Substitutions in a Nanobody Against a Chelating-Domain Protein

The target is a zinc- or iron-chelating domain-containing protein from Eubacteriales, and the binder is a nanobody; each chain is numbered sequentially.

Target sequence: MLKPSEVKKAAKAIEADNIRFRSFLKIHADEEELDKQFLALHNELFAYYDCRKCRNCCKMYKGTFQEDELEKAAGYMNITTDQFKDIFLEFDEREYSYETRHRPCDFLDEDGECKLGDMKPESCKTYPYTNQPERLWSLYSMLNVVEVCPVAFEIFERLKEIYRFKSRQRY

Starting nanobody, the first incumbent: QVQLQESGGGLVQAGGSLRLSCKASGITFSTYTNTWYRQAPGKERELVALILNRPGRATVDSVKGRFTISRDNVQNTVYLEMNNLKPEDTAVYYCNAYDERLDEQYWGQGTQVTVSS

Modelled complex:
């Protein structure tokens, strides 16, 4: 497992292999079987991984809230929904959703916990999406995720072994 | 009866400083989230800063690094320290107290801040 600080450099070093591997999977992988393989690796690797010691995702991405997620998050903070939007969020007209304003995220605390607790948005709860269905149709986005999440990077490397994909690059 | 009373406004030159105070009676501020708003003539009222009923505070980006919100629980008073004031900070400033669990919200009457160039 790469250290959080090593992930981006490593992923960039093998970027061409990952692009080739995505194309390989689109041709050769079964949709349902790929989902099972992702899920199995997700469960194996996250079982003992402490995300509080990493939080690359909270440092590098903006969290995304749907309209129906705002009231619970605002109430948890003891502020109104309008206050929550005005001070912490920015509306994204293209995605018709609200995103956090800053990198690192304003809700990331010093201990690696989220200040929103269980009221954080679904997008943050499900990141890096390696346990979500339809992985075959999401592989392009996974290329970005493997630059950030050490576990997602390792999952991608393990999948190359499962599919006997021949790597040409090293990290 | 619940009352929030702002004070500390006035006329100040650009680059100057003011400290606004909001003293409460009828409630204990430490259990509320306190917010400063401002409203310039012809504009909508806008959030400036808030301080939570637990550790945590925030300011909007336009005043970040210039304005600081704080609370004194012994004095039952919330403050807004404003430094490096600009003419665009000219507005009536309002104190607000909010508690989600009780569904309570209270407003002060406002204090005028005028920043001359």

Every structure and every effect described here is computed by a structural model; the effects are likely, but none has been measured.

1. The T31->S, A58->V variant will presumably show much weaker predicted binding than the incumbent, which stays. T31, in CDR1, only grazes the target's N78, while A58, in CDR2, rests against the target's I87 and F88. With both substitutions in place, the model finds no placement it trusts, so there are no new contacts to read. Valine is bulkier than alanine and may crowd that greasy patch, though the pair was not separated.

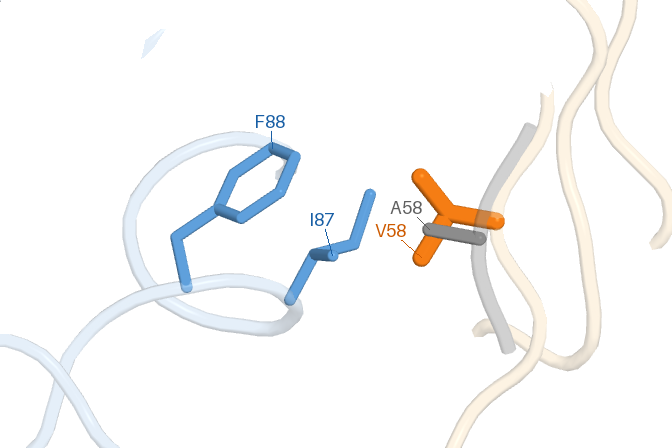
Close-up of A58->V near the target's I87 and F88, with the old side chain gray, the new one orange and the target's residues blue. Dashes in these pictures mark polar contacts in a single prediction; the text counts only contacts that most of the models share.

2. Y32->T with T35->N is likely, relative to the incumbent, strongly detrimental to binding the target, so the incumbent stays. Both positions are in CDR1. Y32 lightly touches the target's N78, and T35 hydrogen-bonds to the target's Q83. The variant has no reliable modelled pose. Threonine at 32 gives up an aromatic ring, and asparagine at 35 is larger than threonine though still polar; either change could be the cause.

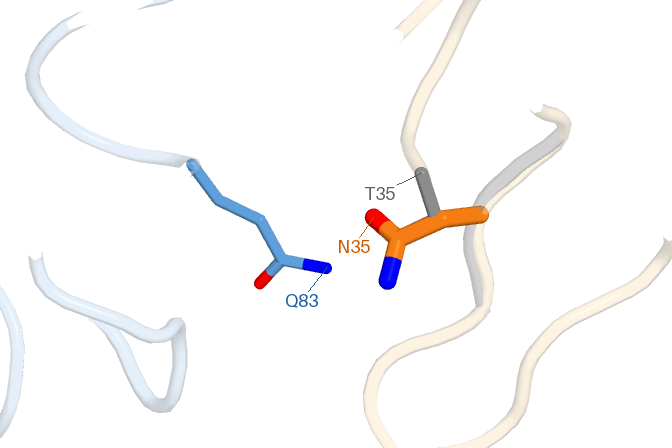
Close-up of T35->N near the target's Q83, with the variant laid onto the earlier design's pose.

3. If L52->P and Y98->L are introduced, the verdict for binding will be, by prediction, severe impairment, and the incumbent is kept. L52, in CDR2, sits against the target's M77. Y98, in CDR3, covers the target's N78, I79 and T80. The model cannot place the variant with confidence. Leucine is greasy but has neither the ring nor the hydroxyl of tyrosine, which may matter on a surface that mixes polar and greasy residues. The proline may contribute as well.

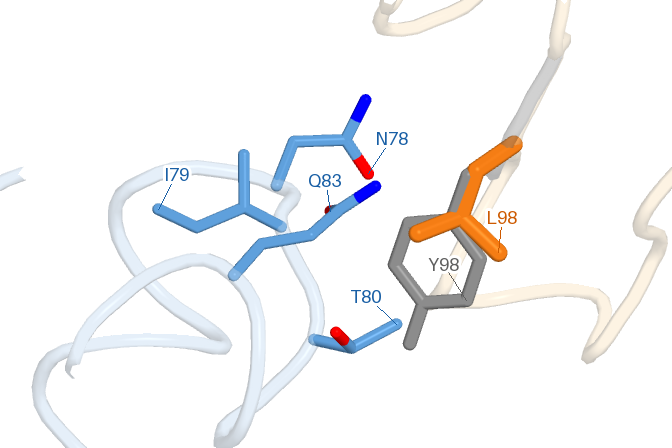
Close-up of Y98->L near the target's N78, I79, T80 and Q83, with the variant laid onto the earlier design's pose.

4. Probably, T31->D with N34->M leaves the binder binding the target more tightly, and this variant becomes the new incumbent. D31 now forms a hydrogen bond to the target's N78 through its own backbone, where T31 only grazed it. N53, in CDR2, also gains a hydrogen bond to N78. Position 34, in CDR1, has no steady target contact before or after. The new bond at 31 does not come from the acidic side chain, so the contacts do not show why aspartate in particular should help, or what the methionine adds.

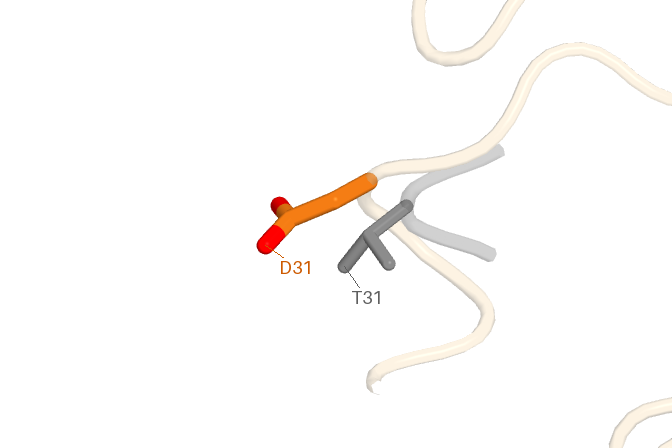
Close-up of T31->D, with no target residue close enough to be drawn.

5. The N53->I, Y98->N variant will presumably show much weaker predicted binding than the incumbent, which is retained. I53 still lies against the target's N78 but loses the hydrogen bond, which its greasy side chain cannot make. N98 merely skims the N78, I79 and T80 surface that Y98 covered. E100, in CDR3, picks up contact with I79 and T80 but leaves G75. D31's hydrogen bond to N78 disappears, as does one of the two from T33. The small asparagine probably cannot replace tyrosine's broad ring, although the substitution at 53 may share the blame.

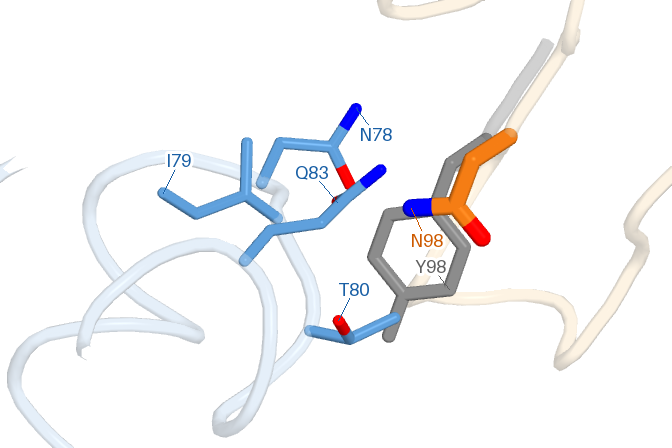
Close-up of Y98->N near the target's N78, I79, T80 and Q83.

6. Y32->R with T59->N is likely, relative to the incumbent, strongly detrimental to binding the target; nothing is carried forward. Y32 touches the target's N78 only lightly, and T59, in CDR2, does the same at I87. The variant yields no dependable pose. Such slight contacts do not explain so large a predicted loss. Replacing an aromatic ring with a charged chain is the more drastic of the changes, but that is only a hint.

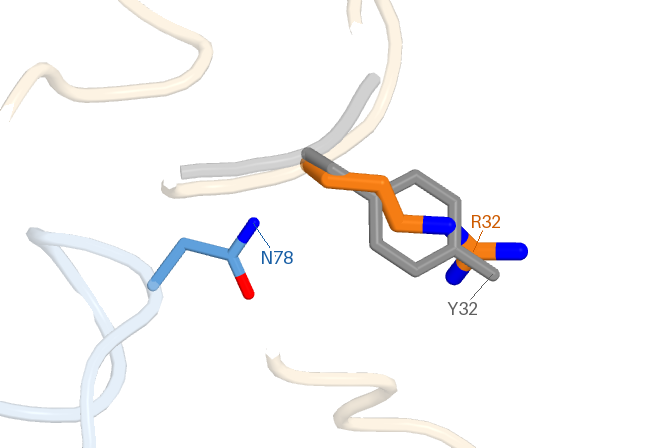
Close-up of Y32->R near the target's N78.

7. If T35->I and Y98->R are introduced, the verdict for binding will be, by prediction, severe impairment, and the incumbent stands. T35 hydrogen-bonds to the target's Q83, and Y98 covers N78, I79 and T80. The model gives no trustworthy placement for the variant. Isoleucine's side chain cannot hydrogen-bond, and arginine puts a positive charge where an aromatic ring met partly greasy residues, so both substitutions are plausible culprits.

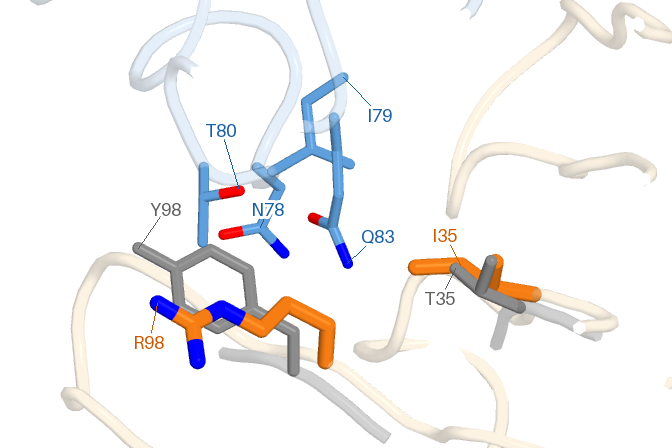
Close-up of Y98->R and T35->I near the target's N78, I79, T80 and Q83.

8. Probably, N53->S with Y98->L leaves the binder binding the target far less tightly, so the incumbent remains. N53 both hydrogen-bonds to and lies against the target's N78, next to the surface Y98 covers. Again the modelled pose is too uncertain to interpret. Serine stays polar but is shorter than asparagine and may not reach as well. The leucine at 98 has now accompanied a large predicted loss with two different partners, which makes it a suspect without isolating it.

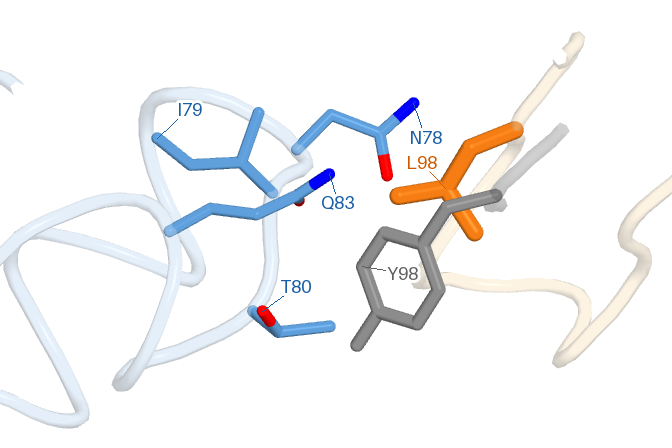
Close-up of Y98->L near the target's N78, I79, T80 and Q83.

9. The N53->Y, E100->L variant will presumably show much weaker predicted binding than the incumbent, which stays in place. Y53 keeps its contact with the target's N78 but not the hydrogen bond. L100 also still touches N78, yet it loses G75 and the backbone hydrogen bond that E100 made to N78. D31's hydrogen bond to N78 goes too, along with one of the two from T33. The likely lesson is that contact with polar N78 is not enough when the hydrogen bonds around it are lost.

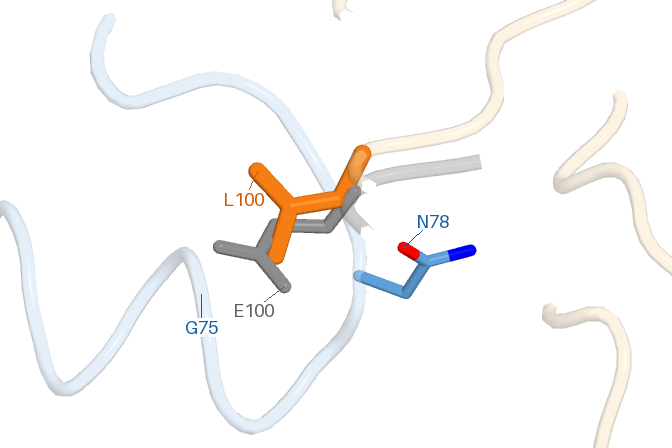
Close-up of E100->L near the target's G75 and N78.

10. T35->R with Q105->M is likely, relative to the incumbent, strongly detrimental to binding the target, and the incumbent is kept. Here the whole binder settles in a different pose. T35's hydrogen bond to the target's Q83 is gone, and R35 instead brushes the target's R94. Q105, in CDR3, gives up a faint touch on T80. Arginine is much larger than threonine and carries a charge, which probably does not suit the place T35 occupied; meeting another positive residue is no compensation.

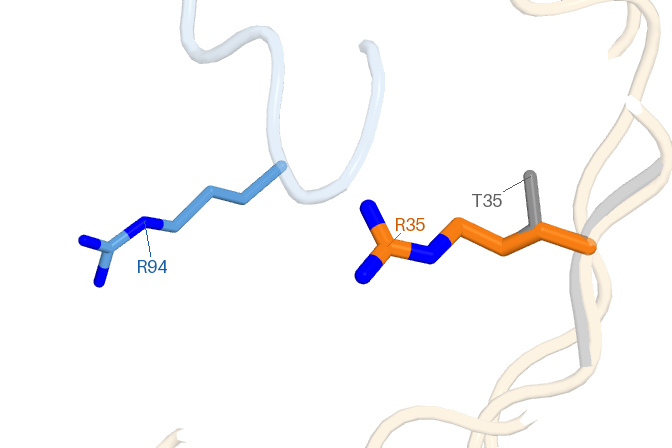
Close-up of T35->R near the target's R94, with the old binder laid onto the new pose.

11. If L50->W and Q105->H are introduced, the verdict for binding will be, by prediction, severe impairment, and the incumbent stays. L50, in CDR2, nestles against the target's I79 and I87, while Q105 hardly meets T80. The variant has no pose worth trusting. Tryptophan is greasy, like leucine, but far bulkier, so size rather than polarity is the likelier problem at 50. The histidine was not tested apart from it.

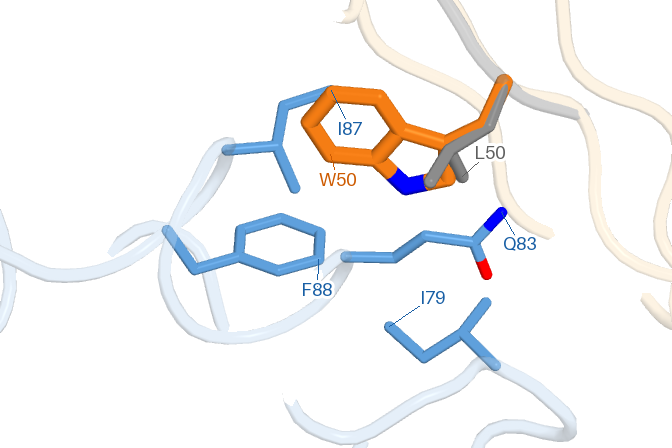
Close-up of L50->W near the target's I79, Q83, I87 and F88, with the variant laid onto the earlier design's pose.

12. Probably, T33->S with D99->N leaves the binder binding the target about as tightly, and the incumbent is not replaced. T33, in CDR1, hydrogen-bonds to the side chain and backbone of the target's N78 and lies against I79. S33 keeps the hydrogen bonds but loses the contact with I79. At 99, in CDR3, the aspartate and the asparagine alike only graze N78. Serine retains threonine's hydroxyl, which probably matters more here than the lost methyl group.

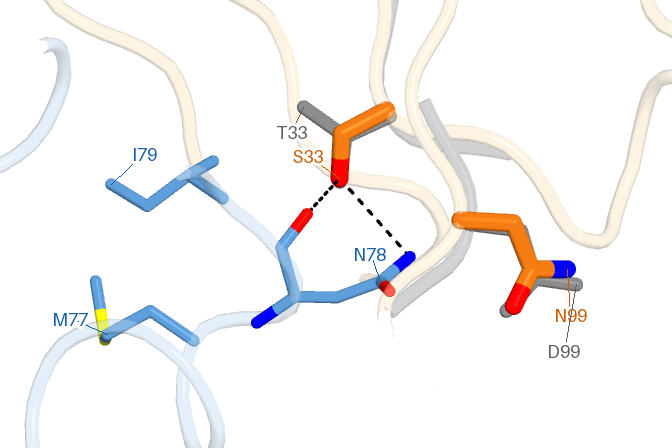
Close-up of T33->S and D99->N near the target's M77, N78 and I79.

13. The Y32->R, D99->W variant will presumably show much weaker predicted binding than the incumbent, which holds. Y32 and D99 both touch the target's N78 lightly, and neither replacement keeps a steady contact. The damage spreads: D31's hydrogen bond to N78 vanishes, so does one of the two from T33, and E100 no longer reaches G75. A large aromatic residue at 99 and a charged one at 32 may each disturb the neighbouring loops, and the model does not separate them.

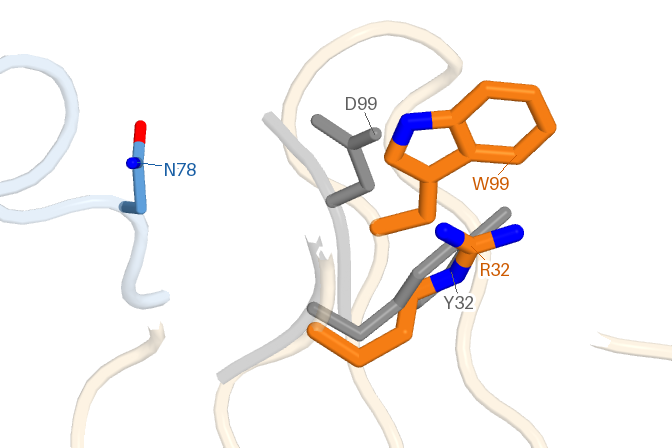
Close-up of Y32->R and D99->W near the target's N78.

14. R54->G with E100->H is likely, relative to the incumbent, strongly detrimental to binding the target, so the incumbent stays. R54, in CDR2, lies against the target's Y76 and hydrogen-bonds to its backbone. E100 contacts G75 and N78 and adds a backbone hydrogen bond to N78. The variant cannot be placed reliably. Glycine has no side chain to do arginine's work, which is a likely part of the loss, while histidine removes the negative charge at 100.

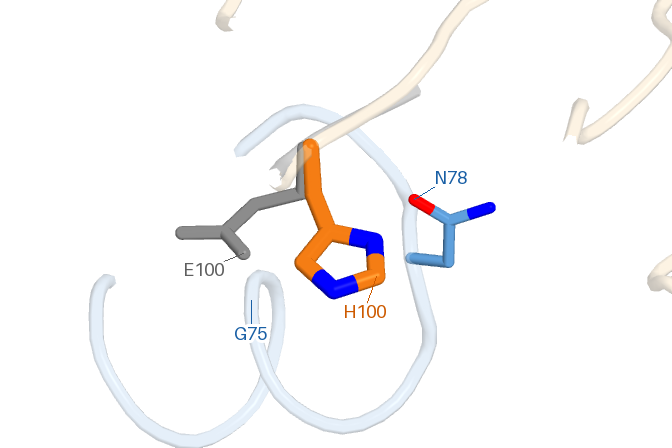
Close-up of E100->H near the target's G75 and N78, with the variant laid onto the earlier design's pose.

15. If L50->K and E100->K are introduced, the verdict for binding will be, by prediction, severe impairment, and the incumbent is retained. L50 sits against the target's greasy I79 and I87, and E100 against G75 and N78. No confident placement emerges. Lysine brings a charge into a greasy contact at 50 and reverses the charge at 100; both are probably unfavorable, and their shares cannot be divided.

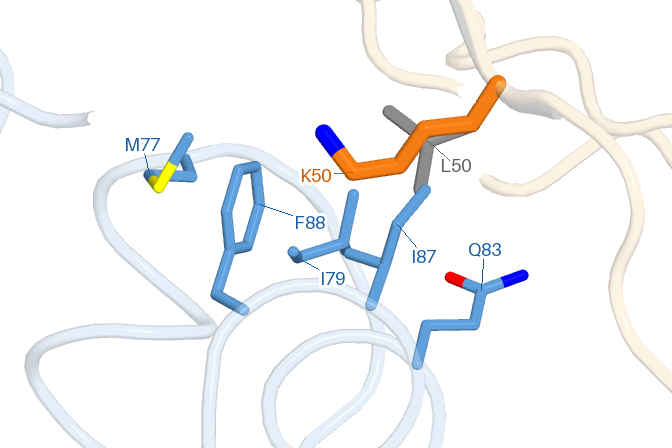
Close-up of L50->K near the target's M77, I79, Q83, I87 and F88, with the variant laid onto the earlier design's pose.

16. Probably, D31->G with L52->I leaves the binder binding the target far less tightly, and the incumbent stays. G31 only grazes the target's N78, without the backbone hydrogen bond, and N53 loses its hydrogen bond to N78 as well. I52 just skims M77 and I79, where L52 sat firmly on M77. Isoleucine matches leucine in size and greasiness, so its different shape may be what costs the contact.

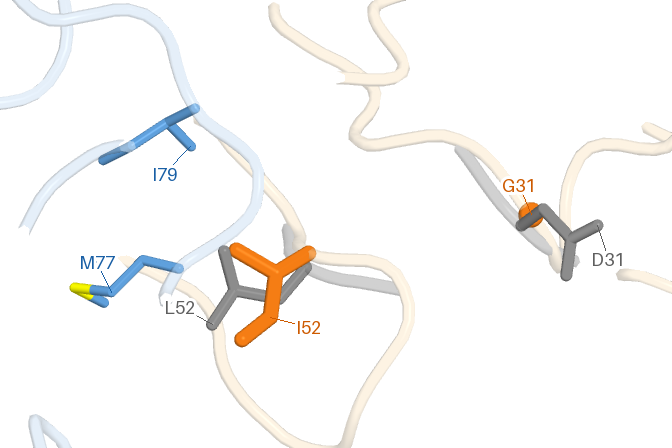
Close-up of L52->I and D31->G near the target's M77 and I79.

17. The L52->N, G56->I variant will presumably show stronger predicted binding than the incumbent, and it takes over that role. N52 trades greasy contact with the target's M77 for a hydrogen bond to its backbone. I56, in CDR2, covers M77 and K115, where G56 touched nothing. R54 gains a hydrogen bond to the backbone of K115, and T33 now also lies against N78, while N53 loses its hydrogen bond to N78. The new isoleucine plausibly supplies the greasy cover that L52 gave up, but the two substitutions were only modelled together.

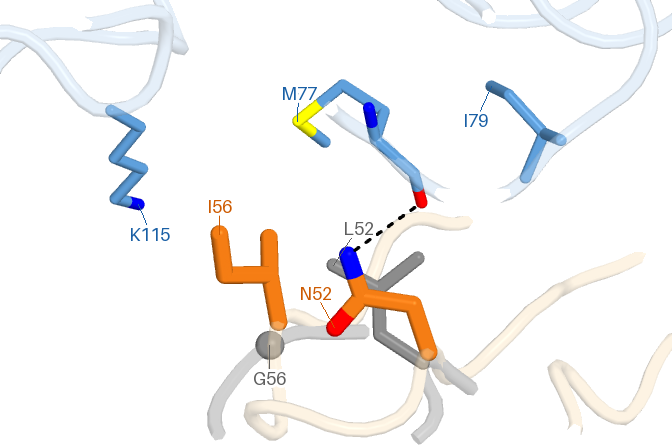
Close-up of L52->N and G56->I near the target's M77, I79 and K115.

The last incumbent is the best design overall, predicted to bind far better than the start. It carries T31->D, N34->M, L52->N and G56->I.

Final nanobody sequence: QVQLQESGGGLVQAGGSLRLSCKASGITFSDYTMTWYRQAPGKERELVALINNRPIRATVDSVKGRFTISRDNVQNTVYLEMNNLKPEDTAVYYCNAYDERLDEQYWGQGTQVTVSS

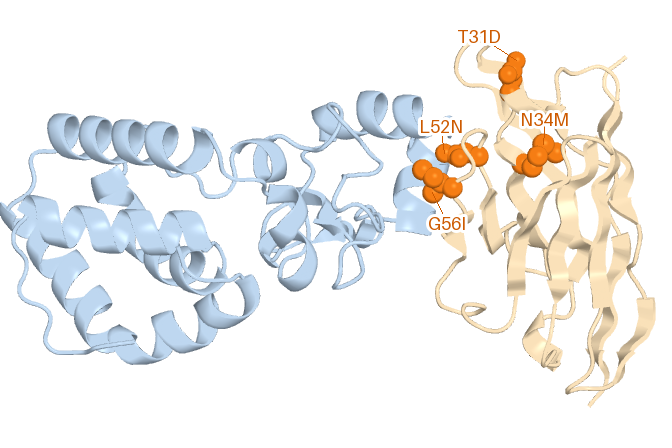
The whole final complex, with the target pale blue, the binder pale orange and the side chains that differ from the start shown as orange spheres.

What this target wants from a binder

The predictions favor a binder that surrounds the target's N78 with hydrogen bonds and covers the greasy residues beside it. At 33, a small hydroxyl side chain serves: threonine and serine are predicted to be near equals. At 98, tyrosine is favored; leucine, asparagine and arginine all accompany large predicted losses, though always with a partner. E100 is best kept, since leucine, histidine and lysine fare badly in company. At 35, threonine meets Q83, and asparagine, isoleucine and arginine all appear in failing pairs.

Facing I79, I87 and F88, the predictions favor leucine at 50 and small alanine at 58, and warn against extra bulk at either or charge at 50. Around M77 and K115, asparagine at 52 paired with isoleucine at 56 looks favorable, alongside R54; proline and isoleucine at 52 do not, in the pairs modelled.

Some lessons stay open. Aspartate at 31 looks helpful, but it arrived with N34->M. Asparagine at 53 is the safer choice, as its tested replacements all sit in failing pairs, yet its hydrogen bond is absent from the best design, so that bond does not seem essential. Y32 seems worth keeping, for reasons its slight contacts do not reveal.